Scientist: The target is a bacterial dimethylsulfoniopropionate lyase family protein.

Target sequence: MKKDIKYSVEVKDGYAFKGVGGLVIRTIHPEVNGSDQLGMGVVYMYPGEELPPHSHFNEEAYFILSGEGYMTVDDEEIELKKNLSVYMPAESVHYTKNTGNEPLIFICALSPAPIAK

Starting nanobody sequence: QVKLQESGGGLVQPGGSLRLSCASSVPLSDFFAVGWYRQAPGKQRELVAGITIKGFIRYADSVKGRFTISRDDAKNTVFLQMNSLTTEDTAVYYCNASNTYDFYTERYWGQGTQVTVSS

Predicted starting complex, target first:
Amino acid sequence: MKKDIKYSVEVKDGYAFKGVGGLVIRTIHPEVNGSDQLGMGVVYMYPGEELPPHSHFNEEAYFILSGEGYMTVDDEEIELKKNLSVYMPAESVHYTKNTGNEPLIFICALSPAPIAK
Amino acid sequence: QVKLQESGGGLVQPGGSLRLSCASSVPLSDFFAVGWYRQAPGKQRELVAGITIKGFIRYADSVKGRFTISRDDAKNTVFLQMNSLTTEDTAVYYCNASNTYDFYTERYWGQGTQVTVSS
């Protein structure tokens, strides 16, 4: 029996914080909506912001809502555009940069959910 | 200061078994995930097995069914039982502990222990 699950969360009611690569609004997470393993949120990367290359135990996916950007996932170079999905297997080395003049906005999902901070 | 110390490596014949241990200087509950990575000569380091504080376990496809990760929080130790070893398992095996945040991951590495599978 799960404790206090919220089955839906609007972005305005998510947990917002400023990360190294932009603004994160966490909506699906054990500490936000009561999920078990799944993490999901919306990320706003402003022009010139980037996420340095990194890797982690979690597998991850992005879905691009708007803006322009560039990613690498291991050796694969990817031009980011609206409606593109990107998959990062566990331990893949990935890098993301906003290459446009508007916010790069995307859904970010991880399994398992990352540490709340 | 986090310190991880591996032990249990060595020389083994194909089909044999080894059990690796990694002792942590801090409680394992301080970490999101702990696990084992390996690096063979001329190859990149790869995940072998990991286990989170909540018990989620991931194995590399190449070791599923042959390797088992476990943790003993009372002893601050993570283990890797390796069975049915082949020469392709020859590598330096590294203990790793990590804390994954939204945009970055903190990682702590041991110095590694050599596993050599040779007839």

All the structures and binding effects we discuss are computed, not measured.

Is a nanobody with tyrosine in place of Ala33, leucine in place of Asp102, glutamine in place of Tyr104 and aspartate in place of Arg107 a stronger binder?

Colleague: No, it is predicted to be far weaker, with no reliable binding pose. Losing Asp102 and Arg107 removes CDR3's salt bridges to target Arg26 and Glu91, and the new Asp107 may repel Glu91. The starting design remains the running best.

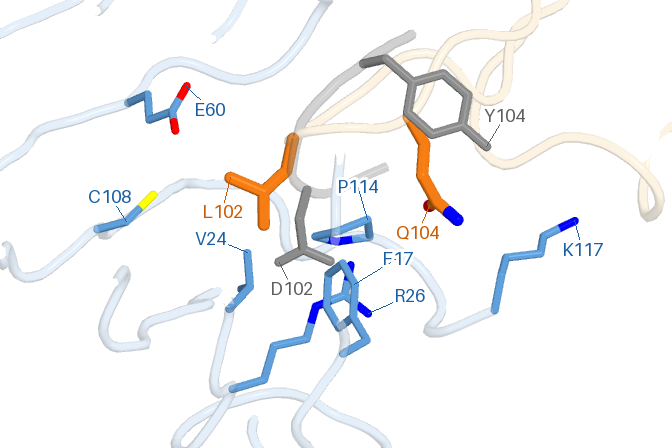
Leucine in place of Asp102 and glutamine in place of Tyr104, with old side chains gray, new ones orange and target residues, including Phe17, Arg26 and Lys117, blue. The close-ups each come from a single predicted structure, whose polar contacts are dashed; some don't hold up in repeat predictions, and the text doesn't count them.

Scientist: What would you anticipate from leucine in place of Phe32, lysine in place of Arg58, isoleucine in place of Asp102 and glutamate in place of Phe103?

Colleague: A steep decline in predicted binding, and an uncertain pose. Binder Phe103 lies against target Val20, Val24, Val43 and Leu51. Burying a charge in that hydrophobic pocket is probably costly, though the other substitutions may contribute.

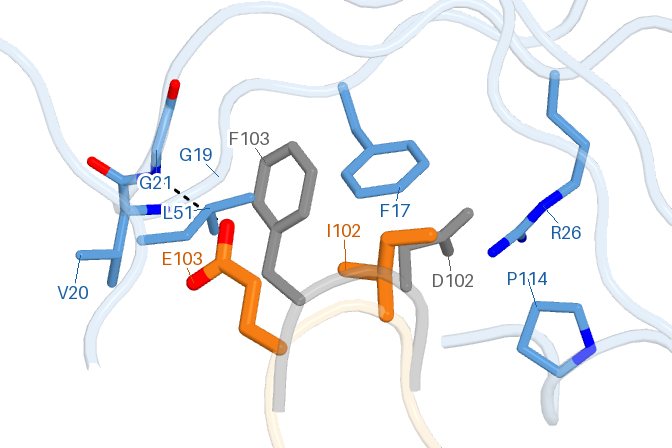
Glutamate in place of Phe103 and isoleucine in place of Asp102, with target Phe17, Val20, Arg26 and Leu51.

Scientist: True or false: binding changes little with alanine in place of Asp102, glutamate in place of Phe103, leucine in place of Tyr104 and tyrosine in place of Arg107.

Colleague: False; predicted binding deteriorates sharply. No dependable pose emerges, but glutamate again replaces the pocket's ring, and Arg107's bonds to target Ser55 and Glu91 are given up.

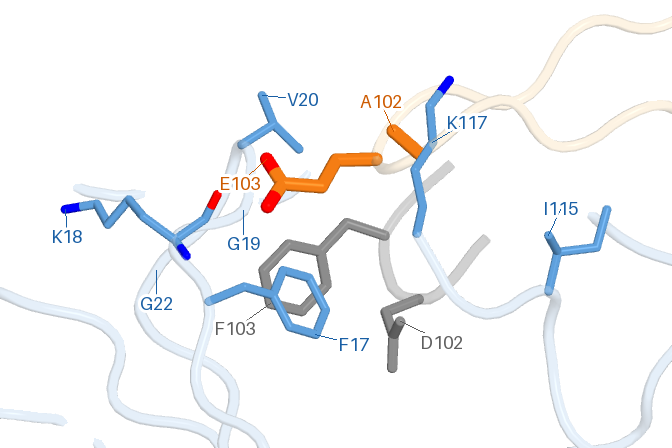
Glutamate in place of Phe103 and alanine in place of Asp102, overlaid on the earlier pose, with target Phe17, Val20 and Lys117.

Scientist: Should I prioritize threonine in place of Asp102 alone?

Colleague: Yes, predicted binding rises, making this the running best. Threonine trades the salt bridge to target Arg26 for a hydrogen bond, still touches target Phe17 and also reaches Val24. Its hydroxyl and methyl plausibly suit this partly polar, partly greasy spot. Binder Phe103 gains a backbone hydrogen bond to target His54, while binder Ala33 loses contact with target Phe57.

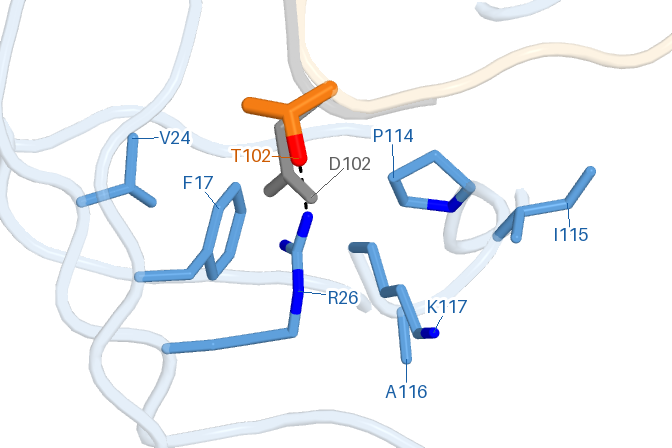
Threonine in place of Asp102, with target Phe17, Val24 and Arg26.

Scientist: Is a design with alanine in place of Thr102 and tyrosine in place of Arg107 worth synthesizing for tighter binding?

Colleague: No, it is expected to bind far worse, and its placement is uncertain. Alanine lacks the hydroxyl for target Arg26, and tyrosine lacks the charge for target Glu91.

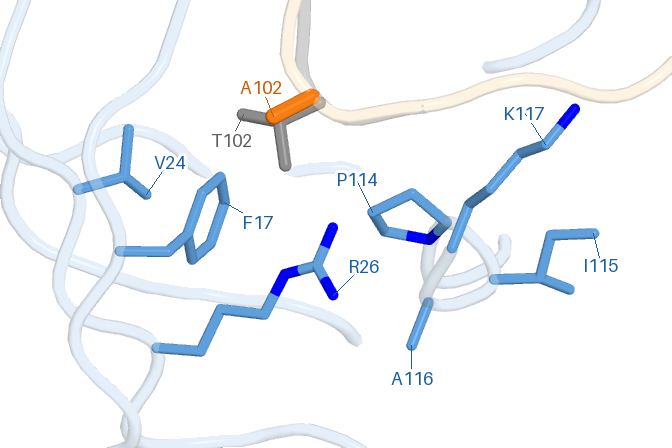
Alanine in place of Thr102, with target Phe17, Val24 and Arg26.

Scientist: Does aspartate in place of Gly50, with alanine in place of Thr102, make a stronger binder?

Colleague: No, a much weaker one in the prediction, without a settled pose. Gly50 in CDR2 only grazes target Phe57, so aspartate may crowd a charge against that ring. The Thr102 hydroxyl goes too, and the effects can't be separated.

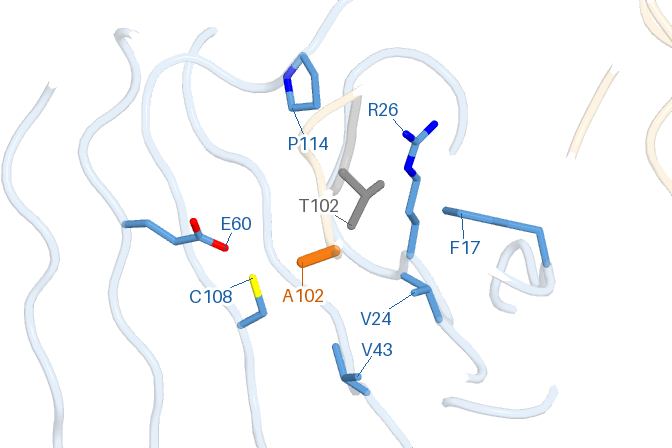
Alanine in place of Thr102, with target Phe17, Arg26 and Val43.

Scientist: What would you expect from tyrosine in place of Phe32, valine in place of Ala33, histidine in place of Thr100 and tyrosine in place of Phe103?

Colleague: An improvement in predicted binding, so all four enter the running best. In CDR1, Tyr32 hydrogen-bonds to target Asn58 and the Ala113 backbone, where phenylalanine only packed, and Val33 reaches target Phe57. In CDR3, His100 rests on target His56 and Phe57, giving up threonine's hydrogen bonds to Asn58 and Ile115, while Tyr103 touches target Val20 and Leu51.

Binder Arg58 also gains a salt bridge to target Glu59 and a hydrogen bond to the Ser111 backbone. Enclosing Phe57 more fully may help, but no single substitution can take the credit.

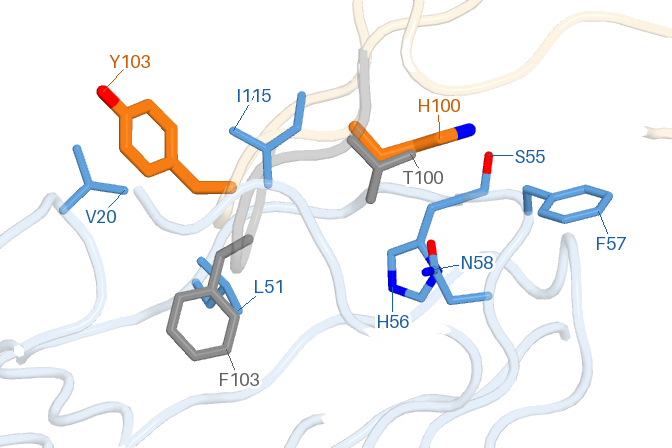
Tyrosine in place of Phe103 and histidine in place of Thr100, with target Val20, Leu51, His56 and Phe57.

Scientist: True or false: aspartate in place of Val33, isoleucine in place of Tyr101, alanine in place of Thr102 and tryptophan in place of Tyr103 make little difference.

Colleague: False; modelled binding deteriorates greatly, with no trustworthy pose. Aspartate probably suits target Phe57 less than valine does, and tryptophan may be too bulky beside target Val20 and Leu51.

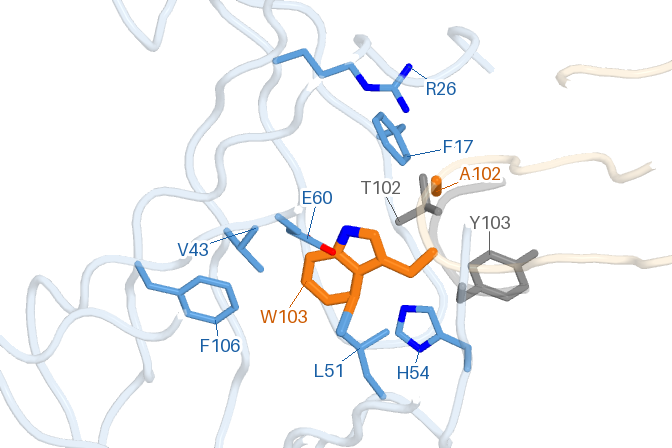
Tryptophan in place of Tyr103 and alanine in place of Thr102, with target Phe17, Arg26 and Leu51.

Scientist: Should I prioritize tyrosine in place of Arg58 with lysine in place of Arg107?

Colleague: No, predicted binding falls steeply and the pose is unresolved. Tyrosine cannot reproduce Arg58's salt bridge to target Glu59. Lysine keeps Arg107's charge, but may bridge target Ser55 and Glu91 less well.

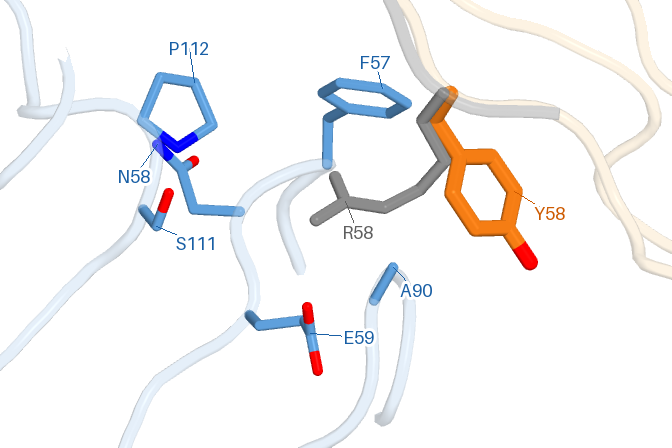
Tyrosine in place of Arg58, with target Phe57, Glu59 and Ser111.

Scientist: Is it worth synthesizing phenylalanine in place of Tyr32, methionine in place of Gly50, isoleucine in place of Thr102 and serine in place of Arg107?

Colleague: No, expected binding is far worse, with no convincing pose. The binder loses the hydroxyls facing target Asn58 and Arg26 and the charge facing Glu91, while methionine may crowd target Phe57.

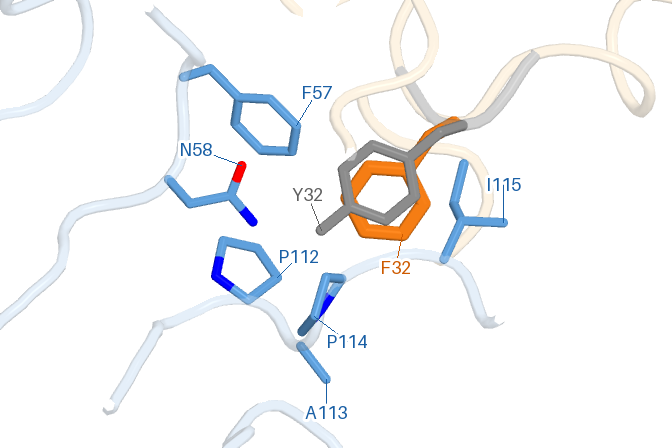
Phenylalanine in place of Tyr32, with target Asn58, Ala113 and Pro114.

Scientist: Is the binder stronger with threonine in place of Ser29 and alanine in place of Ser98?

Colleague: Yes, it is predicted to be much stronger, and becomes the running best. Neither position, in CDR1 and CDR3 respectively, steadily touches the target before or after, so direct contacts don't explain it. Elsewhere, binder His100 gains a hydrogen bond to the target Phe57 backbone, and binder Thr102 pairs backbones with target Lys117. Binder Thr105 loses its hydrogen bond to target Ser55, and Arg107 its salt bridge to target Glu91. The substitutions may act by reshaping the loops.

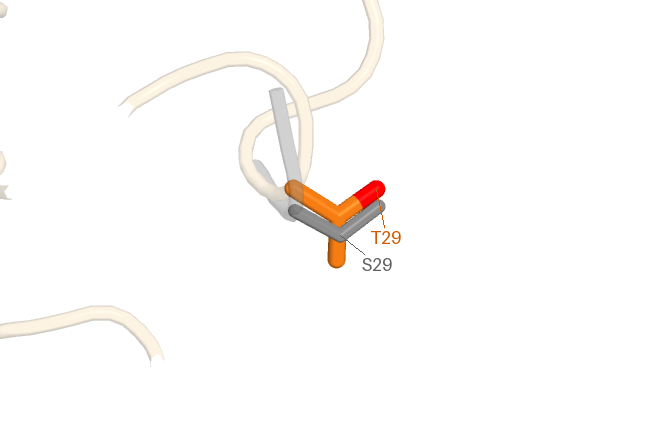
Threonine in place of Ser29, with no target residue near enough to draw.

Scientist: What would you anticipate from methionine in place of both Tyr32 and Thr52, valine in place of Arg58 and leucine in place of Tyr103?

Colleague: A large decline in computed binding, with the pose in doubt. The polar bonds of Tyr32 and Arg58 are forfeited. Tyr103 now spans target Phe17, Gly19 to Gly21 and Leu51 and hydrogen-bonds to the Gly22 backbone, which leucine probably cannot match.

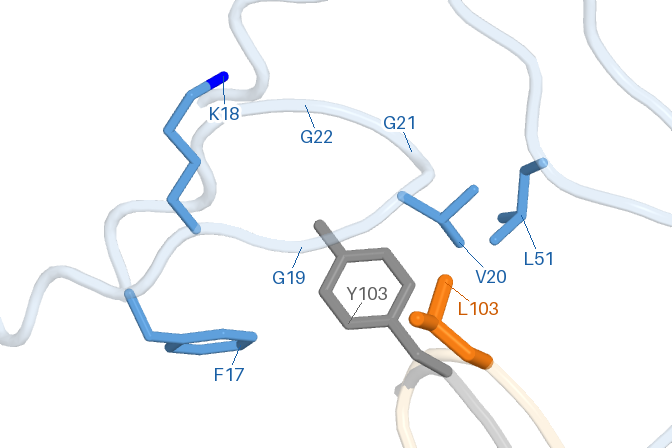
Leucine in place of Tyr103, overlaid on the earlier pose, with target Phe17, Val20, Gly22 and Leu51.

Scientist: True or false: tyrosine in place of Phe56 with lysine in place of Arg58 changes binding very little.

Colleague: False; predicted binding deteriorates sharply. In CDR2, Tyr56 retains the packing against target Gln37, Phe57 and Pro112. Lys58 keeps the salt bridge to target Glu59 but loses the hydrogen bonds to the Phe57 and Ser111 backbones. Binder Tyr103 also lets go of target Gly21 and Gly22. Arginine's branched tip may matter beyond its charge, though this pair doesn't isolate it.

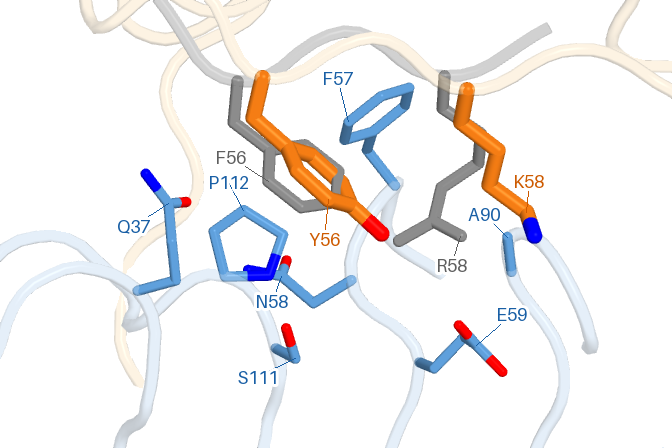
Lysine in place of Arg58 and tyrosine in place of Phe56, with target Gln37, Phe57, Glu59 and Ser111.

Scientist: Should aspartate in place of Tyr101 be a priority?

Colleague: No, modelled binding falls a long way. The tyrosine lies against target Ile115, whereas aspartate only brushes Ile115 and Lys117. Binder Asn99 also loses Ile115, and binder His100 loses target Phe57, although the Arg107 salt bridge returns. The ring probably both covers a hydrophobic surface and steadies its CDR3 neighbours.

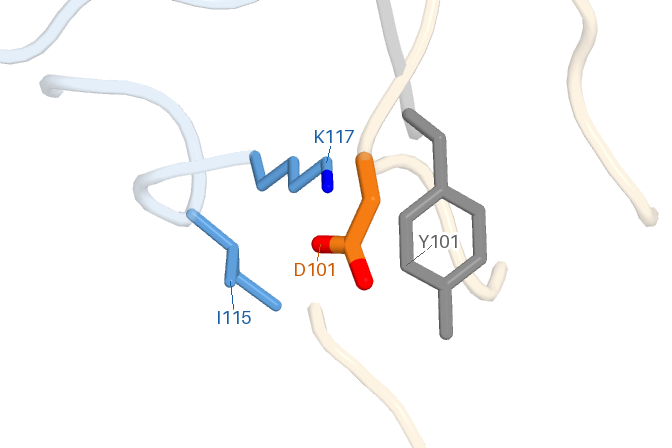
Aspartate in place of Tyr101, with target Ile115 and Lys117.

Scientist: Is a design worth making with leucine in place of Tyr32, tyrosine in place of Arg58, phenylalanine in place of Thr102 and threonine in place of Tyr103?

Colleague: No, it is predicted to bind far worse and cannot be placed reliably. Phenylalanine offers target Arg26 no hydroxyl, threonine probably underfills Tyr103's pocket, and the side chains bonding to target Asn58 and Glu59 are gone.

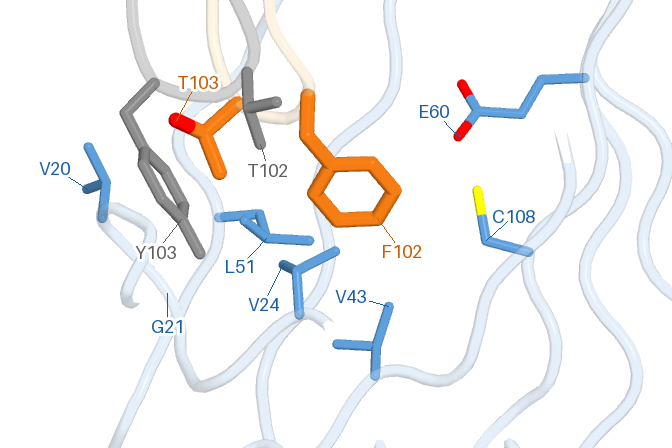
Phenylalanine in place of Thr102 and threonine in place of Tyr103, with target Val20, Val24 and Leu51.

Scientist: Is binding stronger with asparagine in place of each of Thr52, Arg58 and Tyr101, plus isoleucine in place of Thr102?

Colleague: No, it is computed to be much weaker, with no clear pose. Small, polar asparagines likely pack poorly against target Phe57 and Ile115, and cannot form the salt bridge to Glu59.

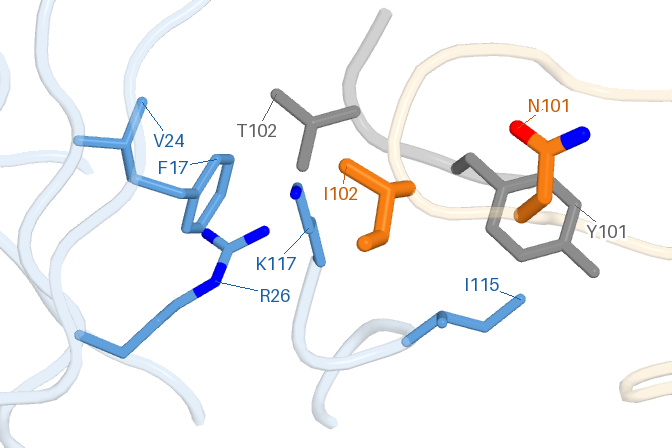
Isoleucine in place of Thr102 and asparagine in place of Tyr101, overlaid on the earlier pose, with target Phe17, Arg26 and Ile115.

Scientist: What would you expect from aspartate in place of Thr52, histidine in place of Phe56 and phenylalanine in place of both Tyr101 and Tyr103?

Colleague: A steep predicted decline, without a dependable pose. Binder positions 52 and 56 become more polar beside target Phe57, which may hurt packing. Position 103 also loses the hydroxyl that presumably bonds to target Gly22.

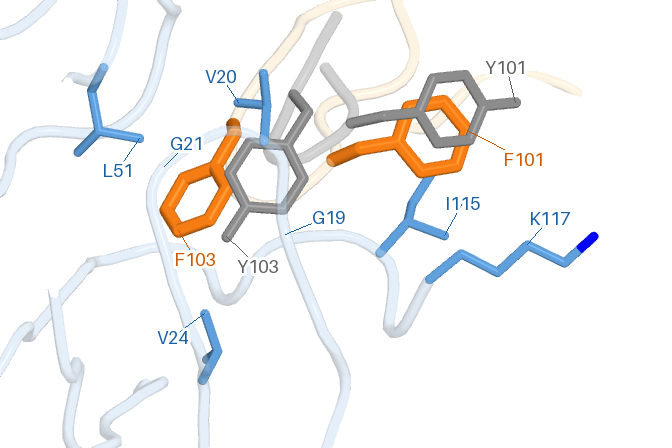
Phenylalanine in place of Tyr103 and Tyr101, with target Val20, Leu51 and Ile115.

Scientist: True or false: methionine in place of Val33 hardly changes binding.

Colleague: False; predicted binding deteriorates greatly. Methionine still touches target Phe57, but binder Thr102 loses its backbone bond to target Lys117. Binder Arg107 loses its hydrogen bonds to target Ser55, although its salt bridge and Thr105's hydrogen bond return. The longer side chain may push CDR3 out of position.

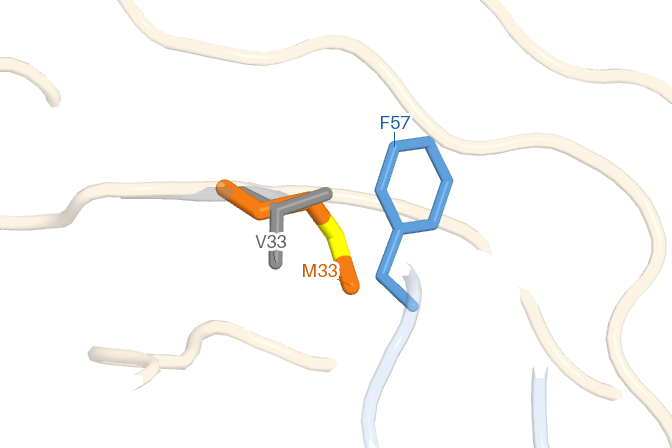
Methionine in place of Val33, with target Phe57.

Scientist: Which design is best overall?

Colleague: The one carrying Thr29, Tyr32, Val33, Ala98, His100, Thr102 and Tyr103. It is predicted to bind far better than the start, with a confidently modelled interface.

Its sequence: QVKLQESGGGLVQPGGSLRLSCASSVPLTDFYVVGWYRQAPGKQRELVAGITIKGFIRYADSVKGRFTISRDDAKNTVFLQMNSLTTEDTAVYYCNAANHYTYYTERYWGQGTQVTVSS

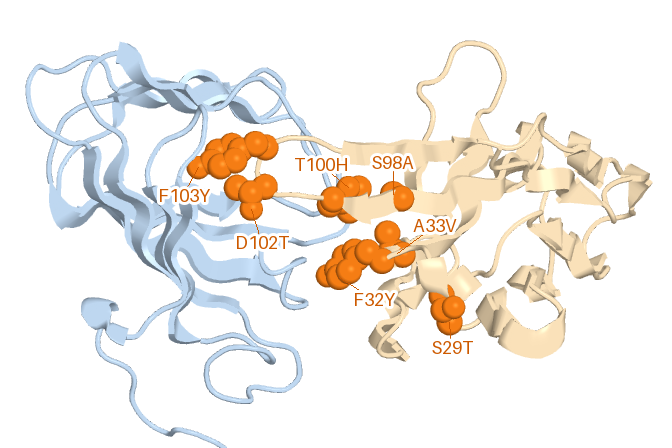
The final complex, with the target pale blue, the binder pale orange and side chains that differ from the start as orange spheres.

Scientist: What does this target want from a binder?

Colleague: The predictions favor surrounding target Phe57 with binder Val33, Leu47, Thr52, Phe56, Arg58 and His100. Position 33 does best compact and nonpolar, and arginine at 58 reaches both target Glu59 and the nearby backbone. They favor tyrosine at binder position 32 to bond with target Asn58 and Ala113, at 101 to cover Ile115, and at 103 to fill the pocket by Val20 and Leu51. Threonine at 102 suits target Phe17 and Arg26, and binder Thr29 and Ala98 help as a pair, apparently indirectly.

They also favor keeping binder Arg107 hydrogen-bonded to target Ser55; its salt bridge to Glu91 is absent from the best design and present in poorer ones. They argue against methionine at 33 and aspartate at 101. Less certainly, since these came in combinations, they argue against replacing Arg58 and against putting acidic side chains beside target Phe57 or in the hydrophobic pocket.